# Shaping a minibinder against a Pseudonocardia nucleotide-binding protein

The target is a CobQ/CobB/MinD/ParA nucleotide binding domain-containing protein from Pseudonocardia, and the sequence used here may be a single domain of it.

Target sequence: MRLTVGHLKGGTGKTTTAVHLALGLARQGRTLLVDADPDQDGALAWSQEAADWPADRCIVIEAADRHLARQLRPMLIDYAHVVIDVGPKNPNLLTQAMSLSEHLVVPLRPTGADLAAVERVFELAAEADALSPLTAALLLVDVDSRWKSAGEARAWAEQQEIPTMTAHVRHLIEFAVSRGTAPEDLGDYETVLSELIEES

The binding site consists of an exposed strand with helices and loops on either side. An 85-residue minibinder covers it with two strands and a helix.

Starting design: GEIEGSVRFLAFDKEAGRRVIFTLSAIISAETGEILRYLFDSPDVQDGSVEEDRRRIGDSVDFDRLMALALRDAQYNLEDWRAAQ

Backbone model:
Amino acid sequence: MRLTVGHLKGGTGKTTTAVHLALGLARQGRTLLVDADPDQDGALAWSQEAADWPADRCIVIEAADRHLARQLRPMLIDYAHVVIDVGPKNPNLLTQAMSLSEHLVVPLRPTGADLAAVERVFELAAEADALSPLTAALLLVDVDSRWKSAGEARAWAEQQEIPTMTAHVRHLIEFAVSRGTAPEDLGDYETVLSELIEES
Amino acid sequence: GEIEGSVRFLAFDKEAGRRVIFTLSAIISAETGEILRYLFDSPDVQDGSVEEDRRRIGDSVDFDRLMALALRDAQYNLEDWRAAQ
């Protein structure tokens, strides 16, 4: 599976999503996790901090140059799975990552969501899909189903005909404190991963 | 001049006994594009030889693939530099 996790806004749970999905895929085959965000402590720093990181099954590199697609394409054949964690505010980098991928996952926190930014991401995804098949979907993260914002975000996506995964990631302490860990039990990300695998 | 390409990656450092972020760099001639040298750096290792540093991290990563990635990065940086002249 070749997967991009990305958004044009920061603070959307992007790196948490990328790490959990890469760890899940690494159980099934040799996985490359690409930290495509040079400006912040991202997936590379996370993997260094994690005491039990499966470094022989989940290889982590930083690659965020303007030439991402040309740089990575020759090595992708060596991995059963690839997850690219794309930094915010970089539509060109997101477009290049999508050109290497079969799936785009767009994490969205319902509280404080920037819906115009979501529309821009899916416009870029539609352009990428026109060049090479790409399945793009929202993943609602940090969800508390008792909050109006969760229902409002899902209703808005439906109204706009923006594909949204059935799976979501709850507002739970285990995800809030997961940074710098390599959990064996991925929680709600197990269901997210199962949904992505079935759509492949 | 000289043009650099690089990759940062996680690997287990056998001598430090822990996982470390390494930077592997390929340096090429801006004039000829020939490979001049490779550099392998970390917080604990500077200016180490690629051969010794390969032994230090063993087979935990595909070192030849990372060297090729760093070289491709250098080659694309040279293309960009030439286009800007």

Every structure and outcome described here is a computational prediction, untested in the laboratory.

The binder's first strand pairs with the target's strand, with binder R8 and L10 making backbone hydrogen bonds to target E62 and V60. Its second strand faces target L44, Q48 and W53. On the other side, its second helix runs along the target from H67 to D78.

Each mutant is made from, and compared with, the best design so far, called the template. Mutations always refer to binder residues.

## The second helix and second strand

The mutant with R72->Q and D80->N ranks lower than the starting design. Binder R72 hydrogen bonds to the backbone of target Q71 and rests against P74, whereas the shorter glutamine only grazes that region. Binder D80 hydrogen bonds to target H67, but asparagine finds no steady partner. Either loss could contribute, and the template is unchanged.

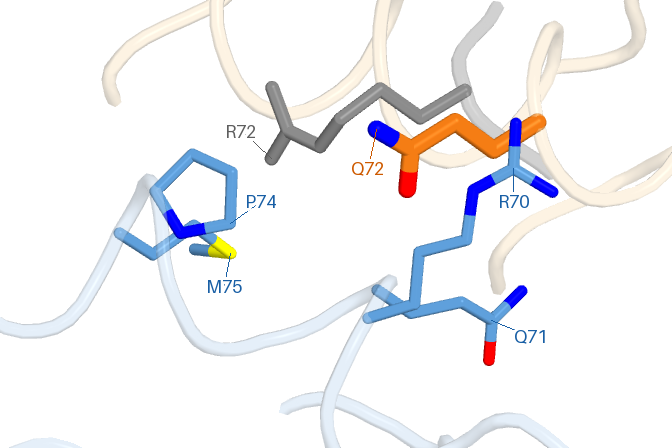
R72->Q, with the old side chain in gray, the new one in orange, and target R70, Q71, P74 and M75 in blue. Dashes in these pictures mark polar contacts in a single prediction; the text counts only contacts that most of the models share.

With R19->L and Y76->D, the design is predicted to bind far better. Binder R19 hydrogen bonds to the backbone of target A50 and A51; leucine gives up those bonds but keeps a nonpolar contact with target W53. Binder Y76 lies against target H67, R70 and Q71. Aspartate stays against the histidine while forming a salt bridge to the arginine and a hydrogen bond to the glutamine, despite the like charge of nearby target D65. Both new side chains plausibly suit their surroundings, although their contributions cannot be separated. Both enter the template.

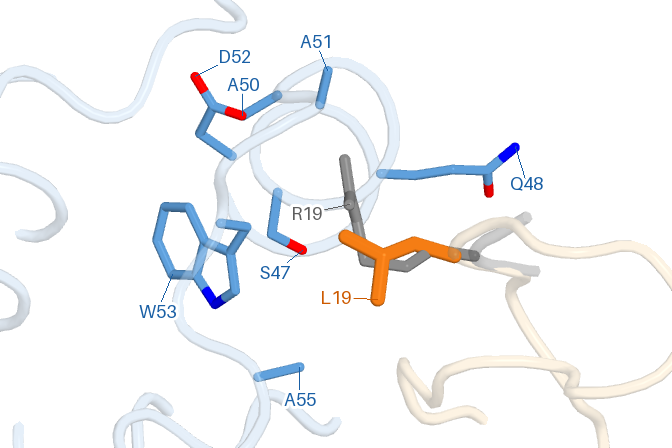
R19->L beside target Q48, A50, A51 and W53.

Combining I21->V with D73->E gives a mutant expected to be a weaker binder. Valine still touches target L44 and Q48, and glutamate, like the aspartate before it, hydrogen bonds to target Q71 near D65. The differences lie farther along the helix, where binder D76 and D80 lose their hydrogen bonds to target Q71 and H67. The longer acid may disturb its neighbors, or the smaller valine may fit less snugly. Neither is kept.

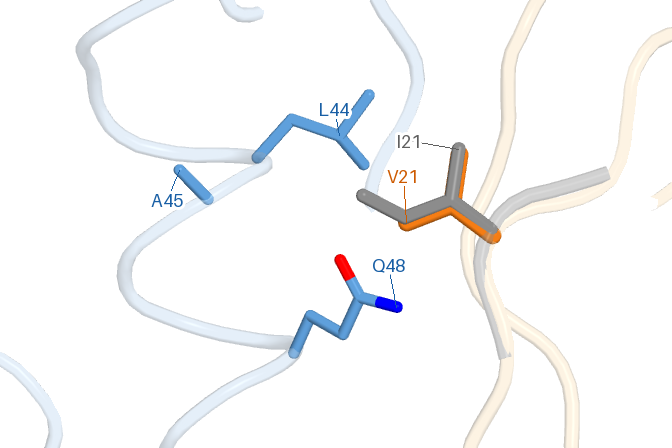
I21->V with target L44, A45 and Q48.

L69->S, on its own, ranks far lower. In the template, binder L69 leans on target Q71; with serine, the binder can no longer be placed reliably on the target. Serine is small and polar, which suggests that the helix needs nonpolar bulk here to seat itself. Leucine stays.

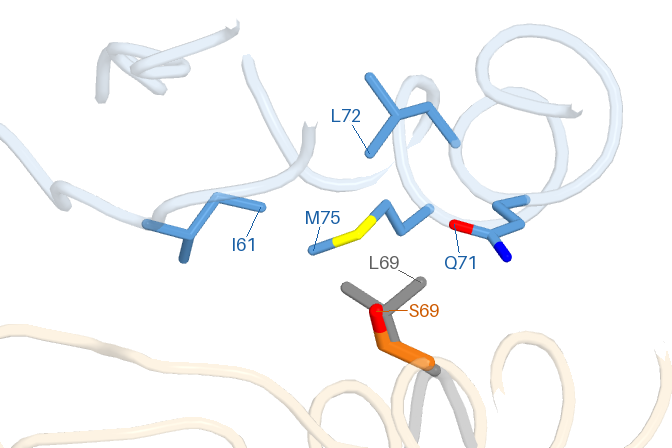
L69->S, overlaid on the template's pose, with target I61, Q71, L72 and M75.

## The strands and their helical neighbor

The pair F9->Y and L19->Q is predicted to bind far worse. Tyrosine retains the phenylalanine's contact with target I61, while glutamine trades the leucine's packing against target W53 for glancing contacts in the same area. Binder V61 also loses touch with target I59. Both mutations add polarity beside nonpolar target residues, a possible cause that cannot be assigned to either alone. The template stands.

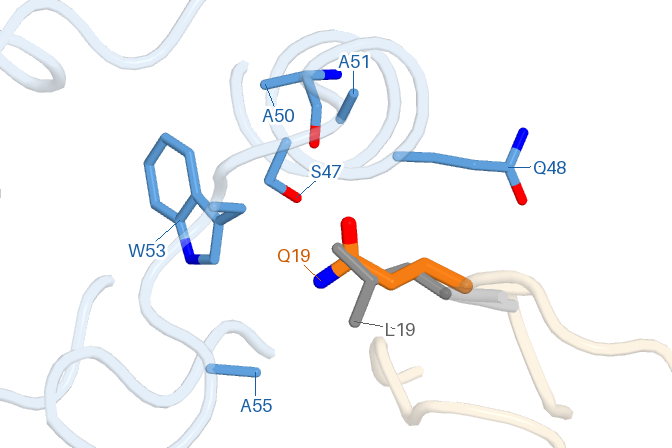
L19->Q among target S47, Q48, A50, W53 and A55.

R8->L together with N77->H ranks far below the template. Binder R8 lies across target L44 and holds E62 through both a salt bridge and backbone pairing, whereas binder N77 only brushes target D65. The mutant has no dependable binding arrangement, so its contacts cannot be read. Losing the arginine is the likelier cause, since leucine cannot form the salt bridge, but the histidine may contribute. Both mutations are dropped.

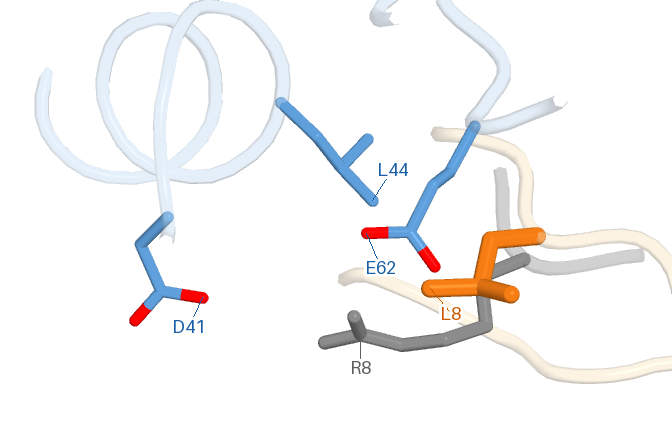
R8->L, overlaid on the template's pose, with target D41, L44 and E62.

## The start of the second helix and the strand faces

R65->Q is expected to make a stronger binder. The arginine forms a salt bridge with target D78, hydrogen bonds to the backbone of P74 and touches M75. Glutamine instead hydrogen bonds to target D78 and Y79 and nestles against M75 and Y79. Nearby, binder L69 gains contact with target L72 and M75, and binder R72 with target P74. The shorter side chain seems to let the helix settle more closely, which can be worth more than a salt bridge. Q65 joins the template.

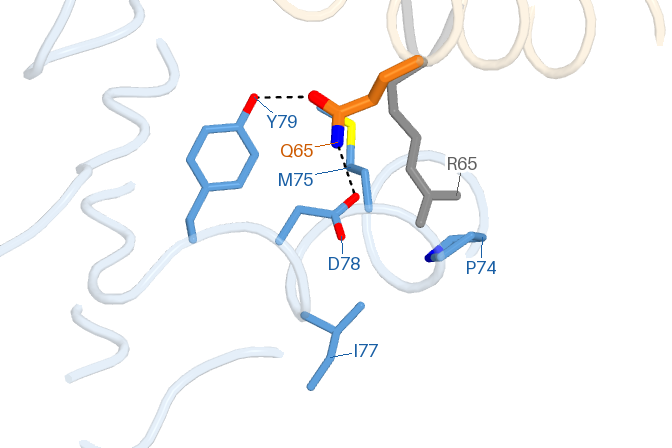
R65->Q with target P74, M75, D78 and Y79.

Introducing F9->K and L19->K lowers the ranking sharply. In the template, binder F9 covers target I61, and binder L19 now only skims the region around target W53. With the two lysines, the binder's position becomes uncertain. Putting a charge against the nonpolar isoleucine is probably costly, though the pair does not isolate that effect. Neither lysine is retained.

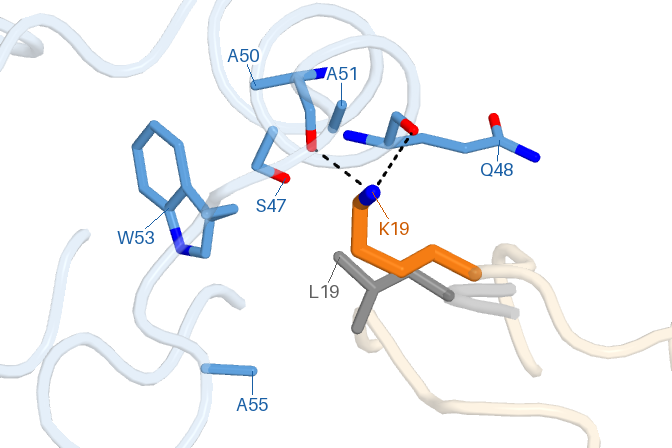
L19->K near target S47, Q48, A50, A51 and W53.

## Outside the contact surface

The mutant carrying D53->L and F63->L ranks higher. Position 53 is in the binder's first helix and position 63 in its second, and neither makes steady contact with the target before or after mutation. The contacts therefore do not explain the result, though an effect on the binder's own fold is possible. Both leucines are carried forward.

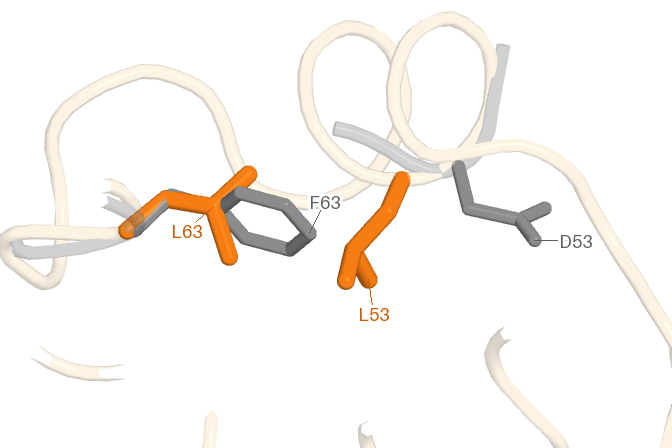
D53->L and F63->L, with no target residue close enough to be drawn.

## The middle of the helix and the paired strand

L69->F with R72->K ranks about level with the template. Phenylalanine preserves the leucine's contacts with target Q71, L72 and M75 and also reaches A63. Lysine loses the arginine's hydrogen bond to the backbone of target Q71 and its contact with P74, and sits against the like-charged target R70. A gain may offset a loss, or both changes may matter little. The template remains as it is.

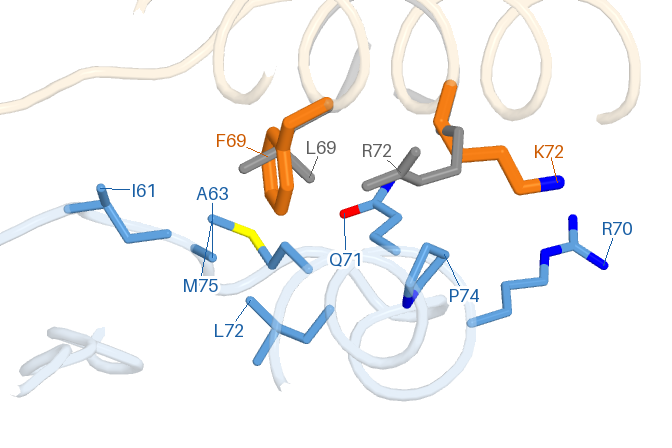
L69->F and R72->K with target A63, R70, Q71, L72, P74 and M75.

R8->N and L10->W yield a mutant expected to be a far weaker binder. Both original residues pair with the target's backbone, and binder L10 also fits among target S47, Q48, W53 and V60. No trustworthy placement emerges for the mutant. Asparagine cannot replace the salt bridge to target E62, and tryptophan may be too large for the leucine's space, so either could unsettle the pairing. Both are set aside.

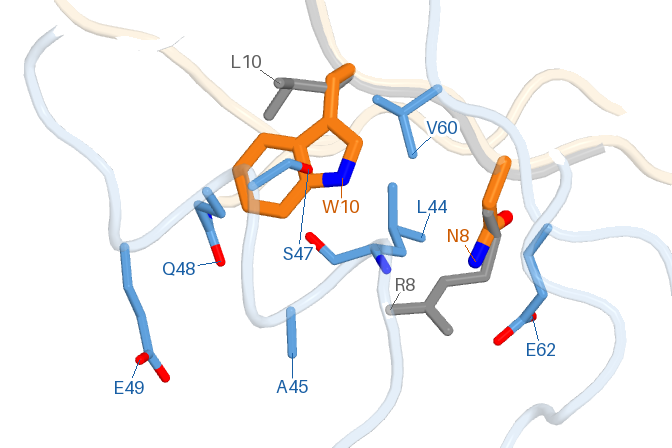
R8->N and L10->W, overlaid on the template's pose, with target L44, S47, Q48, V60 and E62.

## The end of the second helix

D80->H leaves predicted binding essentially unchanged. In the current template, the aspartate makes a salt bridge with target R66 and a hydrogen bond with H67. Histidine makes only slight contact with that arginine, so these polar interactions appear to contribute little overall. The template keeps D80.

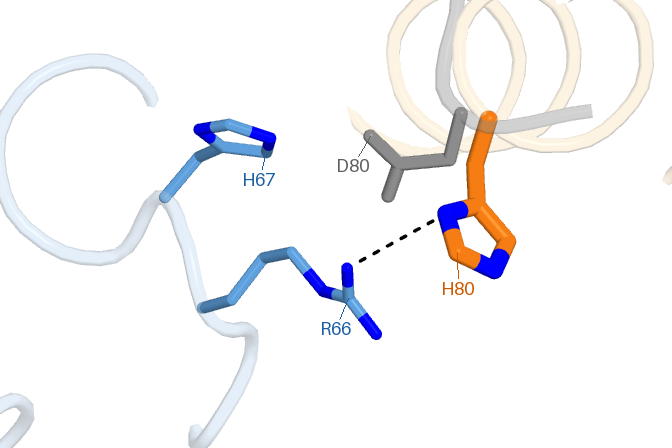
D80->H beside target R66 and H67.

D80->L also ranks about the same as the template. Leucine replaces the salt bridge and hydrogen bond with simple packing against target R66. An acid, a histidine and a nonpolar side chain thus serve similarly here, perhaps because water competes for polar partners at the rim of an interface. This tolerance hints that R72->Q was the costlier half of the first mutant, although the template differed. D80 again stays.

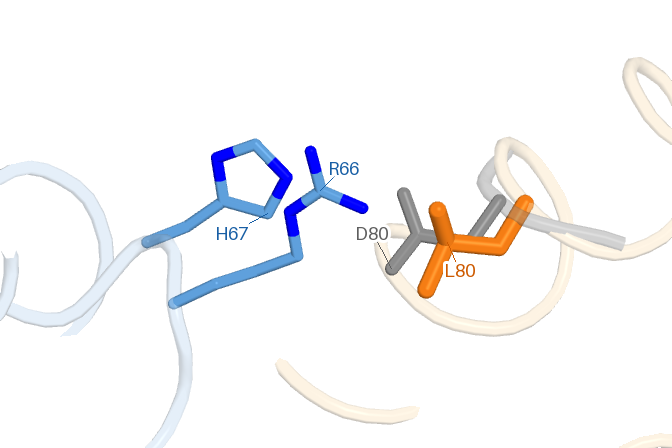
D80->L beside target R66 and H67.

## The surfaces flanking the paired strand

With I21->R and L66->E, predicted binding is far worse. Binder I21 sits against target L44 and Q48, while binder L66 lightly touches target I61 and M75. The mutant cannot be positioned with any certainty. Each mutation brings a charge toward a largely nonpolar surface, where shedding its surrounding water is likely to be expensive. Neither is adopted.

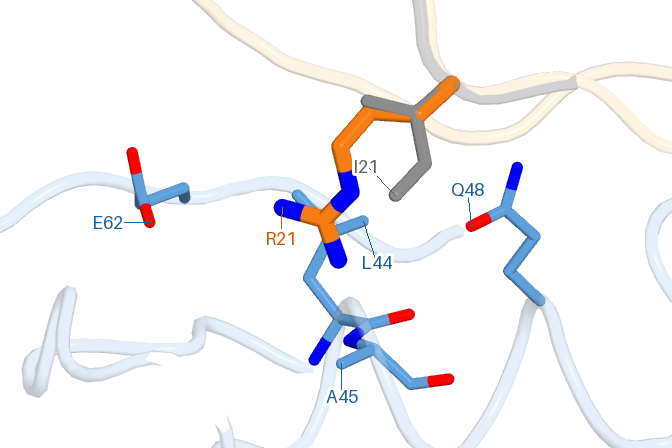
I21->R, overlaid on the template's pose, with target L44, A45, Q48 and E62.

Pairing L66->E with L69->K likewise ranks far lower. Between them, the binder's two leucines face the nonpolar patch of target I61, L72 and M75, and their replacement leaves no well-defined complex. Because L66->E occurs in both this mutant and the previous one, it could account for both results. Lysine at position 69 is also suspect, since serine is poorly tolerated there and the mutant with phenylalanine holds its rank. The leucines remain.

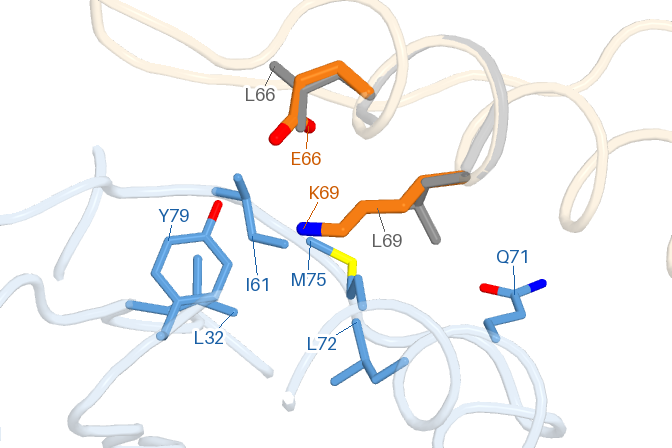
L69->K and L66->E, overlaid on the template's pose, with target I61, Q71, L72, M75 and Y79.

## The paired strand and the acidic face of the helix

The mutant with L10->V and D76->E is predicted to bind about as well as the template. Valine keeps the backbone hydrogen bond to target V60 and the contact with Q48, but touches target L44 in place of S47 and W53. Glutamate preserves the salt bridge to target R70 and the hydrogen bond to Q71. Elsewhere, binder L19 gains contact with target Q48, while binder R72, D73 and D80 lose some of their interactions. Conserving the backbone pairing and the charge may be what makes these changes tolerable. Neither is carried forward.

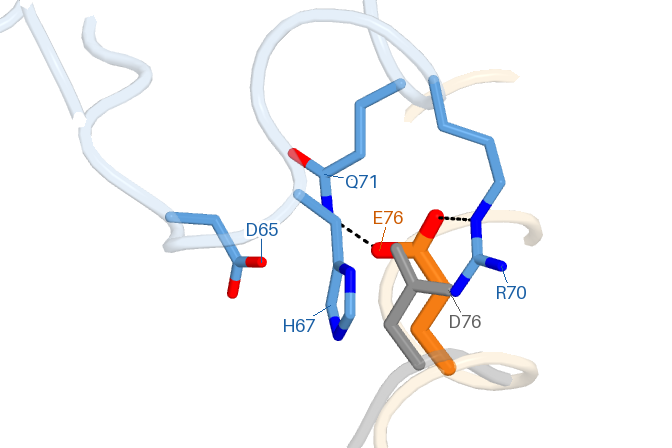
D76->E with target D65, H67, R70 and Q71.

## The whole interface

The best design carries R19->L, D53->L, F63->L, R65->Q and Y76->D. It ranks far higher than the starting design, and its interface is predicted with confidence.

Final design: GEIEGSVRFLAFDKEAGRLVIFTLSAIISAETGEILRYLFDSPDVQDGSVEELRRRIGDSVDLDQLMALALRDAQDNLEDWRAAQ

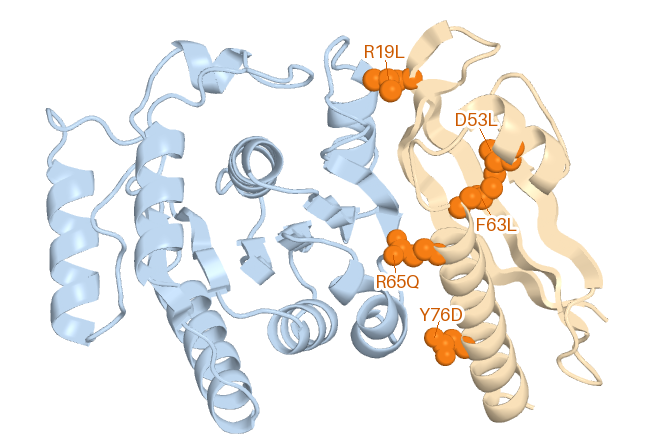
The final complex, with the target in pale blue, the binder in pale orange, and side chains that differ from the start as orange spheres.

The predictions favor a binder strand that pairs with the backbone of target V60 and E62. On that strand, they favor arginine at position 8 to meet target E62, a nonpolar ring at 9 over target I61, and a modest aliphatic residue, leucine or valine, at 10. On the binder's second strand, the preferred designs have leucine at 19 near target W53 and isoleucine at 21 against target L44. All these strand preferences come from paired mutations.

Along the binder's second helix, single mutations support glutamine over arginine at 65, facing target D78 and Y79, and a large nonpolar residue over serine at 69, facing target L72 and M75. The favored designs also have a long basic residue at 72 beside target Q71 and an acid at 76 opposite target R70. Binder position 80 is permissive, and leucines at 53 and 63 are favored together without steady contact with the target.

The predictions argue against removing binder R8, crowding position 10, or putting charged or more polar side chains at binder positions 9, 19, 21, 66 and 69. They favor nonpolar packing on both sides of the paired strand, with complementary charges placed at target E62 and R70.